# A nanobody against a Bacteroidota peptidase

A binder at this site has to satisfy two kinds of chemistry at once. A strand offers backbone hydrogen-bonding groups among hydrophobic side chains, while a nearby helix presents mostly polar and charged ones. The target is a peptidase from Bacteroidota, possibly a single domain of it, and the binder is a 126-residue nanobody. All structures and binding effects here are computed, and none is measured.

Target sequence: MGTSLWKVTALRDNSKLKKGMSAEIFQANSVNKPSQRVICENLNSKYGTSISEGSCGLTNFDIIKLS

Starting nanobody: QVQLVESGGGLVQAGGSLRLSCAASGRTSDIAAMGWFRQAQGKEREFVATIILSFGITYYTNSVKGRFTISRDDATNTVYLQMNSLKPEDTAIYYCAAARYFSGHIMGRSKYVDYWGQGTQVTVSS

A model of the two together, with the target as the first chain:
């Protein structure tokens, strides 16, 4: 299994989440997409925002496995 | 859970070398990245180096580039930090760190570390 690289891109605005926000995330041993919490944390770190975890539901994102 | 055990610290003269080891045990399949932070007396813990497991991609803080090398042995779930050309400013407690996910967006931020070792002292005398 090993580590996977994922890209997530916001498909729409939702509260402080803005369409087009994106992140690339390395995740261990995962056949599963990055979680809502992980996405929220990465976007807040990248953009300096305070998006609530509840705004980062997976249906708001295009999520692709790059590797 | 994951346990991290550091070794290899000690006292060395400026210009010398040390190699730190960090052995991971437990649910190690849940770890995406392993690395090192350090904390000098009176200072906040700071990022030193990380390696992305499986990919082998490495990251370093600027002050150690060219002098420190992080590497791994997948068979033993052990990462190493080879520290060359040591300076008194490198004196610190060195902590092994592991994280279940990692990105360049969170690099260097200790709050995203999931597991810490107990630390090993490195002292560089002039």
């Amino acid at each position: 299994m090993g580590t996977s690289l994922w890209k997530v891109t916001a498909l729409r605005d939702n509260s402080k989440l803005k369409k087009g926000m994106s992140a690339e995330i390395f995740q261990a041993n995962s056949v599963n997409k990055p979680s809502q919490r992980v996405i929220c944390e990465n976007l807040n770190s990248k953009y300096g925002t305070s998006i609530s975890e509840g705004s980062c539901g997976l249906t708001n994102f295009d999520i692709i496995k790059l590797s | 859970q994951v346990q991290l055990v550091e070794s290899g610290g000690g006292l060395v003269q400026a210009g010398g070398s040390l190699r730190l080891s960090c052995a991971a045990s437990g649910r190690t399949s849940d770890i995406a990245a392993m690395g090192w932070f350090r904390q000098a007396q009176g200072k906040e813990r700071e990022f030193v180096a990380t390696i992305i497991l499986s990919f082998g991609i490495t990251y370093y803080t600027n002050s150690v580039k060219g002098r420190f090398t992080i590497s791994r042995d997948d068979a033993t779930n052990t990462v190493y930090l080879q520290m060359n050309s040591l300076k008194p400013e490198d004196t610190a407690i060195y902590y092994c760190a592991a994280a279940r996910y990692f990105s360049g967006h969170i690099m260097g931020r200790s709050k995203y570390v999931d597991y810490w070792g107990q630390g090993t002292q490195v002292t560089v005398s002039s």

Numbering runs sequentially along each chain, without an antibody scheme. At the start, the binder's CDR1 lies by the target loop at A28 and N29, and CDR2 covers target T3 and F26. CDR3 runs along the strand from A23 to Q27 and reaches the helix from V38 to K46. Each round mutates the working design, meaning the best so far, and is compared with it.

## The central strand and its flanks

Round 1 changes A to P at position 32 and Y to I at position 101. Predicted binding is reduced. In the starting design, binder A32 rests against target Q27 and A28, while Y101 lies on target I25 and V38 and hydrogen-bonds to E41. The variant has no reliable placement on the target. Proline may distort CDR1, and isoleucine lacks tyrosine's reach and hydroxyl.

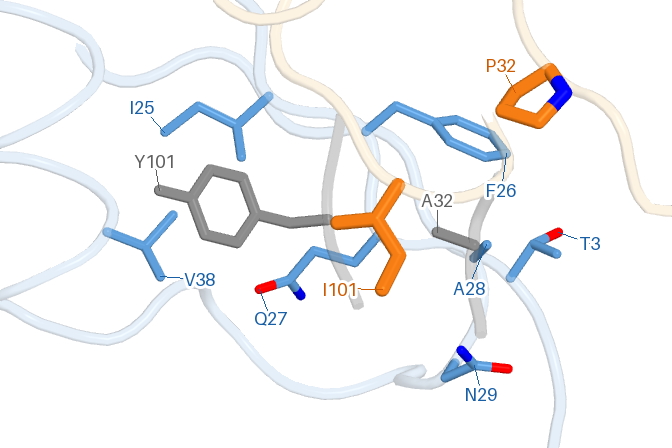
Binder Y101I and A32P near target I25, Q27, A28 and V38, with old side chains gray, new ones orange and target residues blue. Each close-up shows one of several predicted models, with close polar atoms joined by dashes; the discussion ignores those that don't recur across predictions.

Round 2 takes R to K at position 100 and S to Y at position 103, and the predicted effect is negative. Binder R100 makes a backbone-to-backbone hydrogen bond with target A28, and S103 hydrogen-bonds to target N42. The variant's binding mode is uncertain. Lysine could keep a backbone bond, so crowding by tyrosine beside the helix seems the likelier cause.

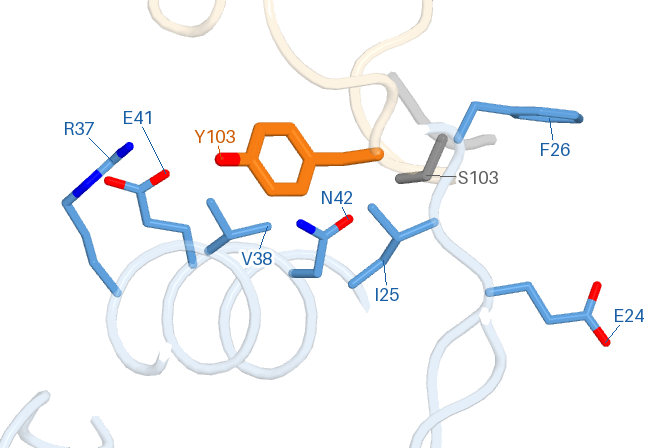
Binder S103Y, laid onto the earlier pose, near target V38, E41 and N42.

In round 3, S to F at position 54 and F to Y at position 102 are expected to hurt. Binder S54 sits against target T3 and bonds to its backbone, while F102 pairs its backbone with that of target F26. No dependable complex emerges. Phenylalanine at 54 gives up a hydroxyl and adds bulk, though the new hydroxyl at 102 could also be at fault.

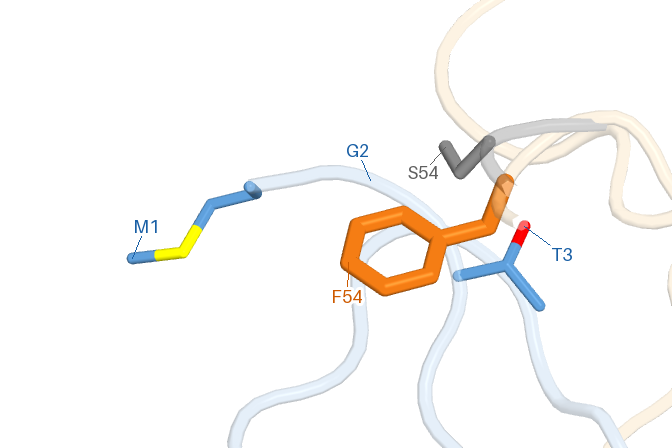
Binder S54F, laid onto the earlier pose, beside target M1, G2 and T3.

## The helix face and the CDR1 edge

Round 4 changes R to K at position 109 and Y to F at position 112. Predicted binding is greatly improved, and this variant becomes the working design. Binder K109 hydrogen-bonds to target S45 as arginine did, and F112 lies against target E41 as tyrosine did, so the hydroxyl appears dispensable. Binder I106 also gains contact with target N42. The trimmed side chains may let CDR3 settle against the helix, but neither mutation can take the credit alone.

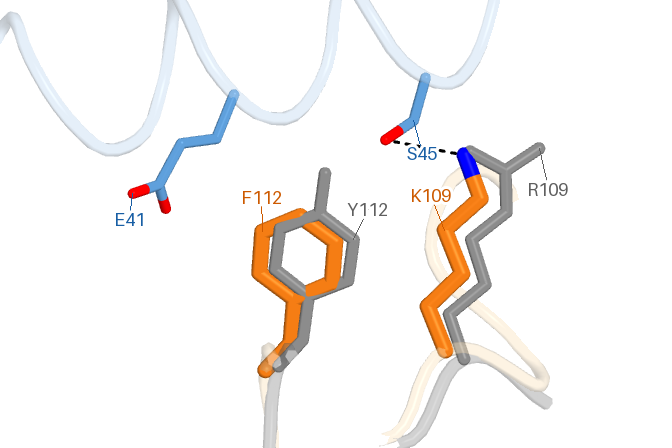
Binder Y112F and R109K beside target E41 and S45.

Round 5 pairs I to T at position 31 with A to V at position 32, for a strongly negative predicted effect. Binder I31 only grazes target T3 and A28, whereas A32 fits against Q27 and A28. The variant cannot be placed with confidence. Branched valine may need more room than alanine's spot allows.

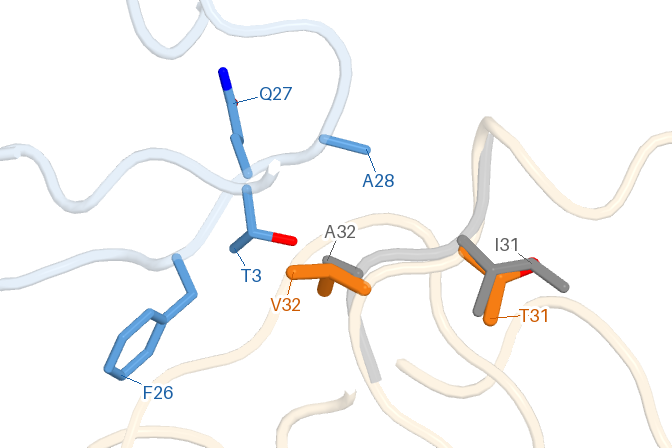
Binder A32V and I31T near target T3, F26, Q27 and A28.

## The N-terminal patch and the middle of CDR3

Round 6 makes F to Y at position 55 and S to A at position 103. Predicted binding is sharply reduced. Binder F55 covers target T3, S4 and F26, and S103 bonds to N42, but the variant's contacts are unresolved. One hydroxyl is added to a packing ring and another is removed from a hydrogen bond, and either could be costly.

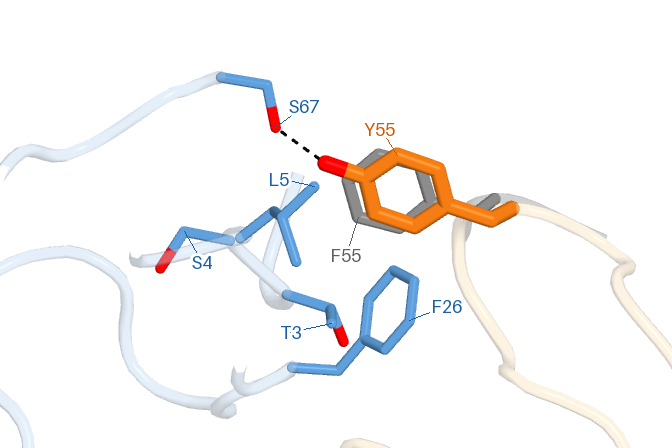
Binder F55Y among target T3, S4, L5, F26 and S67.

The mutations of round 7, S to V at position 54 and H to F at position 105, are expected to hurt badly. In the working design, binder S54 touches target T3, and H105 lies against target A23 and K46. The variant finds no convincing pose. Both replacements are larger and nonpolar, which may suit these partly polar surroundings poorly.

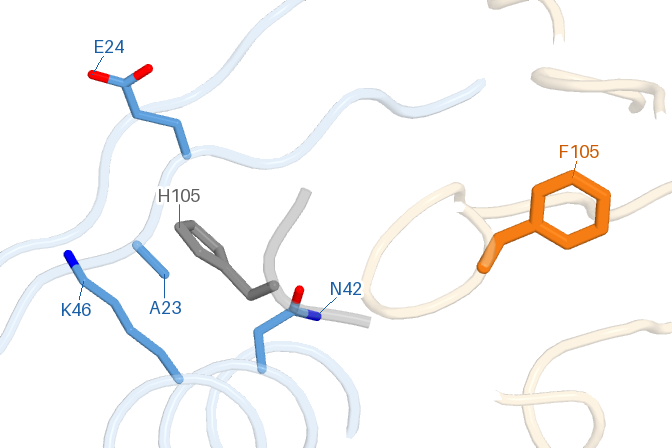
Binder H105F, laid onto the earlier pose, near target A23, E24, N42 and K46.

With S to A at position 29 and Y to N at position 101, round 8 has a large negative predicted effect. Binder S29 by now only brushes target A28 and S30, while Y101 spans target I25, Q27 and V38 and bonds to E41. The new arrangement is uncertain. Asparagine is probably too short and polar to replace a ring that bridges strand and helix.

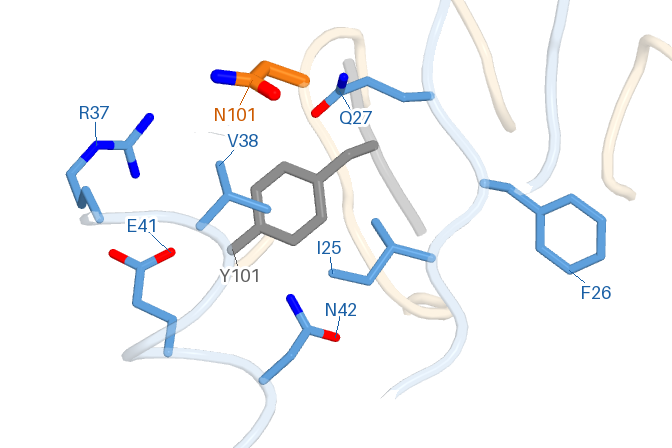
Binder Y101N, laid onto the earlier pose, near target I25, Q27, V38 and E41.

Round 9 changes F to W at position 55 and Y to E at position 59, and predicted binding is reduced. Binder W55 keeps target T3 and F26, trades S4 for L5 and S67, and hydrogen-bonds to the T3 backbone. E59 loses tyrosine's faint contact with target F26. Tryptophan's added contacts do not account for the result, and putting a charge at 59 may outweigh them.

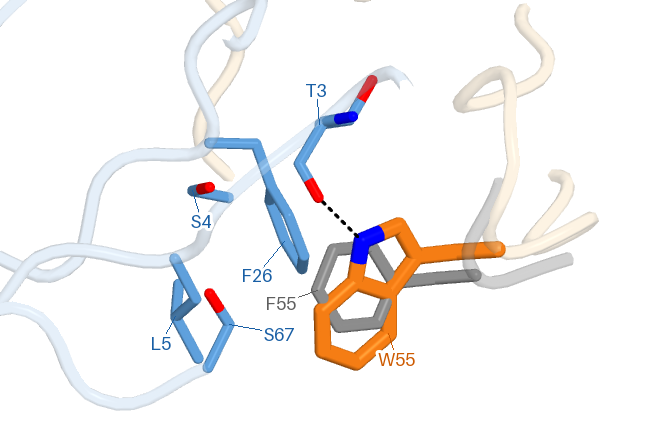
Binder F55W among target T3, S4, L5, F26 and S67.

In round 10, S to A at position 54 and F to Y at position 112 are expected to hurt. Binder A54 still touches target T3, and Y112 still touches E41. However, binder L53 loses its backbone bond to T3, and F55 loses contact with S4. Serine may help hold CDR2 in position, although the restored hydroxyl at 112 could contribute to the decline.

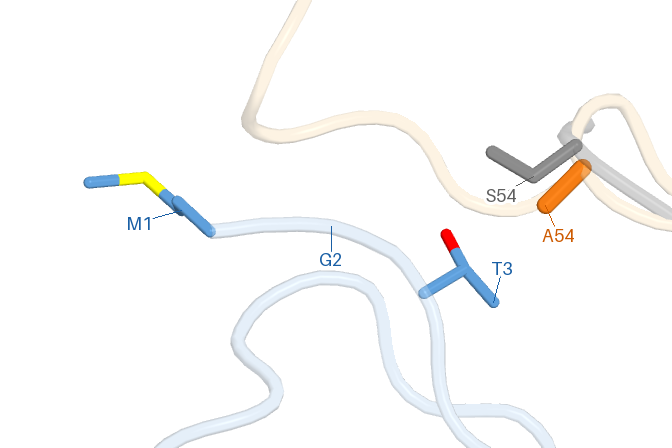
Binder S54A beside target M1, G2 and T3.

## CDR3 from strand to helix

Round 11 combines R to K at position 100 with K to G at position 109. The predicted effect is negative. Binder K100 keeps the backbone bond to target A28, while G109 has no side chain to reach target S45 and makes no lasting contact. That missing bond is a plausible cause, as is glycine's added flexibility.

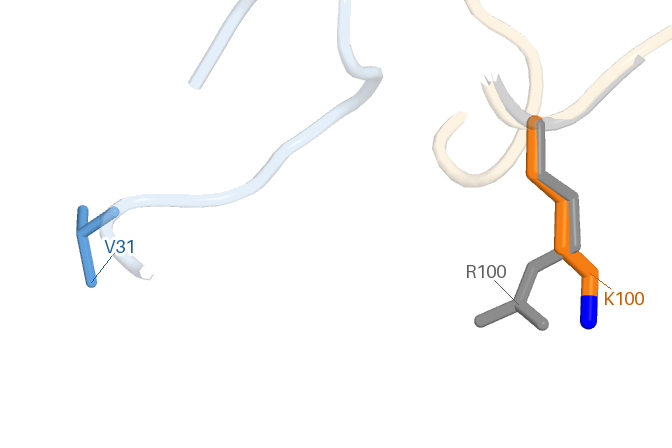
Binder R100K near target V31.

Round 12 changes Y to S at position 101 and F to A at position 102, and predicted binding is greatly reduced. The mutations remove binder Y101's bridge between strand and helix, along with the ring of the residue that pairs with target F26. No trustworthy pose remains. Alanine can form the same backbone bond, which suggests that the lost aromatic bulk matters.

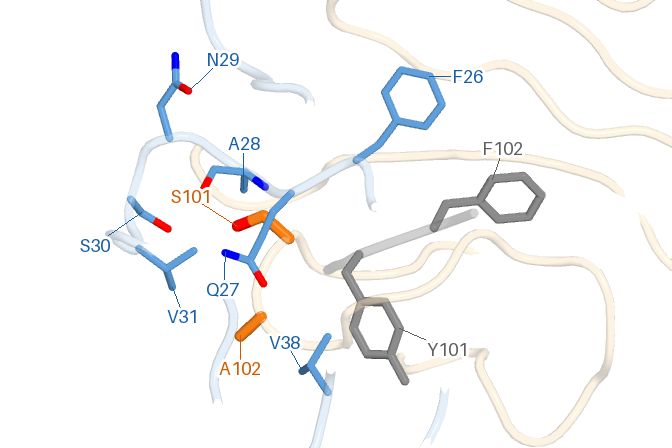
Binder Y101S and F102A, laid onto the earlier pose, near target F26, Q27, A28 and V38.

For round 13, A to F at position 32 and H to E at position 105 give a strongly negative predicted effect. Binder A32 normally meets target Q27 and A28, and H105 meets A23 and K46, but the variant's placement is unclear. Phenylalanine may overfill alanine's space. Glutamate might seem a partner for target K46, yet it loses the ring and may come near target E24.

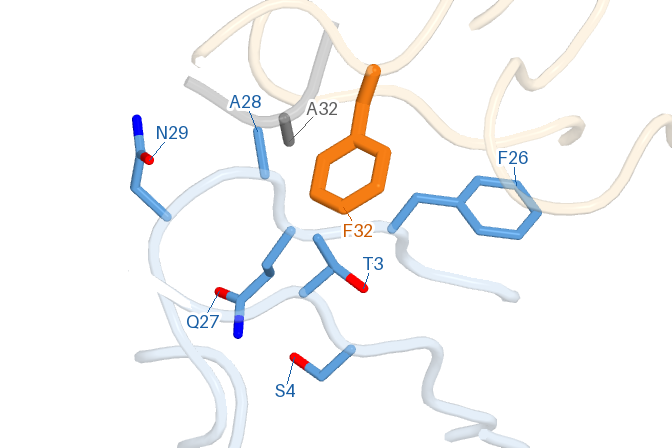
Binder A32F near target F26, Q27, A28 and N29.

Round 14 takes R to M at position 100 and S to R at position 103. The pair is expected to hurt considerably. Without a reliable pose, the fate of the bonds from binder 100 to target A28 and from 103 to N42 is unknown. Arginine may be too long for serine's place. Together with the tyrosine and alanine variants, this hints that 103 needs to be both small and polar.

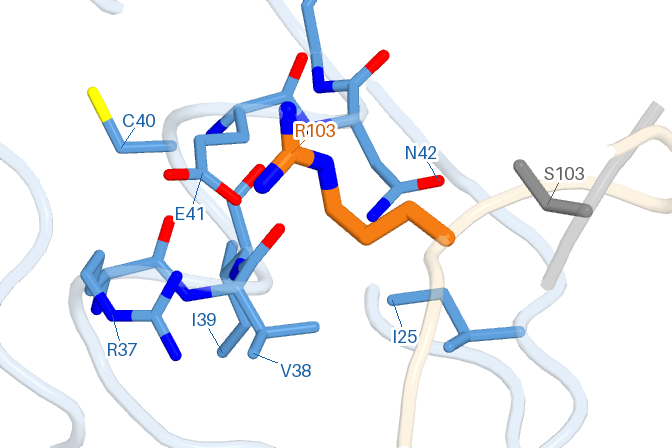
Binder S103R, laid onto the earlier pose, near target V38, E41 and N42.

## CDR2 and CDR1 around the target's F26 and T3

Round 15 changes I to Y at position 52 and Y to R at position 59. Predicted binding is reduced by a wide margin. Binder I52 presses on target F26, which Y59 just skims, and the variant has no well-defined pose. A bulkier ring and a new charge may disrupt the hydrophobic cover over F26.

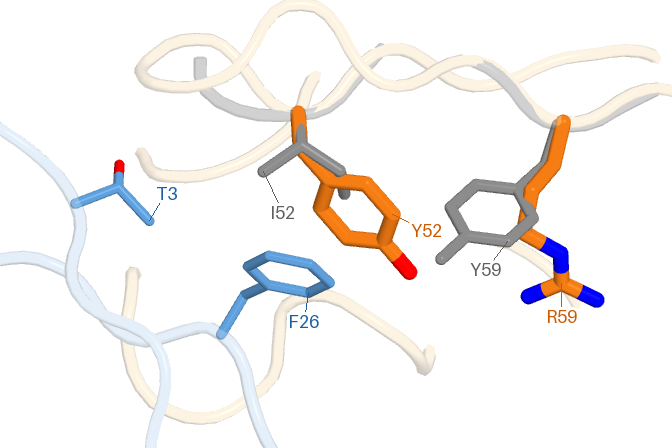
Binder I52Y and Y59R, laid onto the earlier pose, near target T3 and F26.

In round 16, I to D at position 31 and L to Q at position 53 have a large negative predicted effect. Binder I31 lightly touches target T3 and A28, and L53 bonds to T3 through its backbone. The variant cannot be positioned reliably. Glutamine could make that bond too, so the cost may lie in the new charge or in lost packing within the binder.

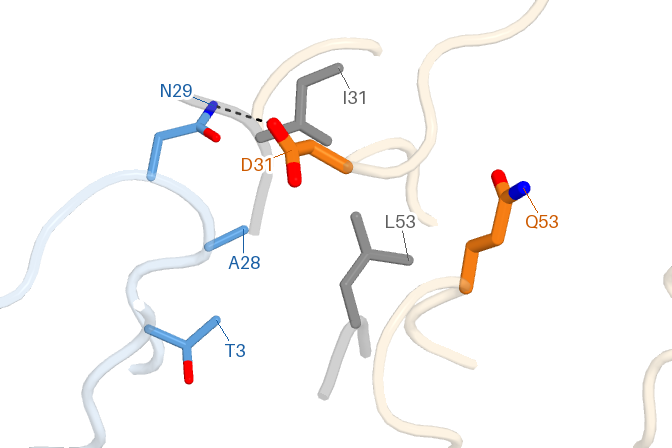
Binder I31D and L53Q near target T3, A28 and N29.

## The rim of CDR1 and the CDR3 tip

Round 17 makes D to N at position 30 and I to Q at position 106, and predicted binding is greatly reduced. Binder D30 hydrogen-bonds to target S30, whereas N30 merely grazes A28. Q106 keeps isoleucine's contact with target N42 and adds a hydrogen bond to it. Binder F102 also gains packing on target F26, and H105 gains a backbone bond to S45. Losing the aspartate's bond may matter, but the contacts poorly explain so large a drop.

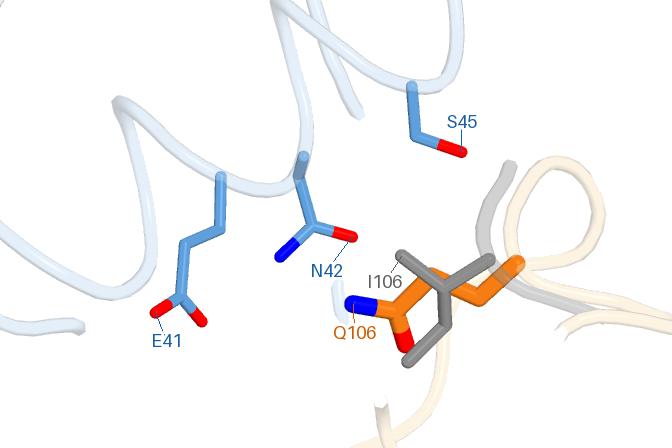
Binder I106Q beside target E41, N42 and S45.

Round 18 changes I to T at position 31 and G to L at position 104. Predicted binding is greatly improved, and both mutations enter the working design. Binder T31 touches target T3 and A28 as lightly as isoleucine did, and neither G104 nor L104 makes steady contact. Binder F102 gains packing on target F26, and H105 a backbone bond to S45, but both gains also appear in round 17 and cannot be the whole explanation. Leucine may stiffen CDR3, though its effect is not isolated. Threonine's presence here also points to valine at 32 as the problem in round 5.

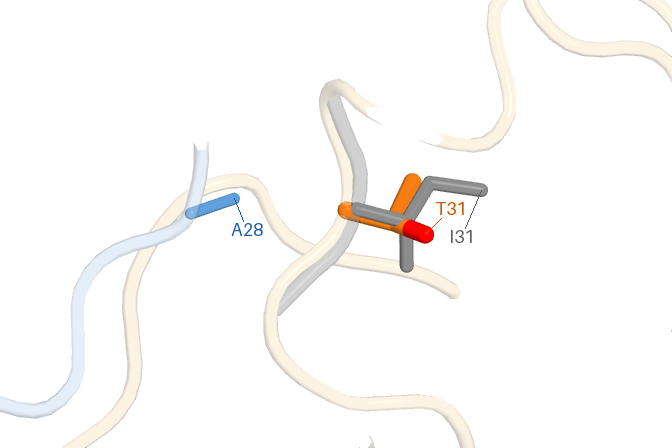
Binder I31T beside target A28.

Round 19 pairs R to Y at position 100 with I to Y at position 106, and is expected to hurt substantially. Binder Y100 loses the backbone bond to target A28 and only skims F26, Q27 and A28, while Y106 still lies against N42. The new rings may shift CDR3 enough to weaken its pairing with the target.

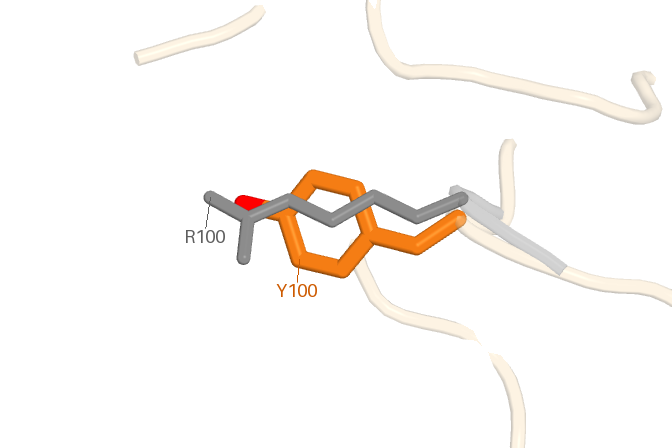
Binder R100Y, with no target residue close enough to be drawn.

## The whole interface

The best design overall comes from round 18. It carries T31, L104, K109 and F112, and its predicted binding is greatly improved over the start. Confidence in the modelled interface is moderate.

Final nanobody: QVQLVESGGGLVQAGGSLRLSCAASGRTSDTAAMGWFRQAQGKEREFVATIILSFGITYYTNSVKGRFTISRDDATNTVYLQMNSLKPEDTAIYYCAAARYFSLHIMGKSKFVDYWGQGTQVTVSS

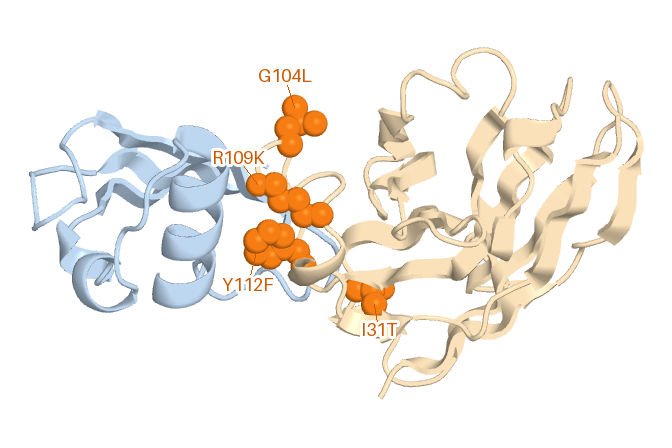
The final complex, with the target pale blue, the binder pale orange and side chains that differ from the start as orange spheres.

The predictions favor a binder that pairs its backbone with target A28 and F26 through R100 and F102. Around that pairing, they favor hydrophobic cover of target F26 by I52, F55, I57 and F102, and an aromatic Y101 reaching target Q27 and V38. Small residues suit the close approaches, with A32 against target Q27 and A28, and S54 joining L53 in hydrogen bonds to T3.

Along the helix, the favored set is a small polar S103 for target N42, H105 between target A23 and K46, hydrophobic I106 on N42, K109 reaching S45, and F112 against E41. T31 and L104 are favored as a pair despite little direct contact.

The predictions argue against bulk at binder positions 32, 54 and 103, against stripping the rings from 101, 102 and 105, and against losing the bond to target A28 or the reach of 109. Extra contacts alone do not guarantee improved predicted binding. Because every round changes two residues, these preferences for individual positions remain inferences.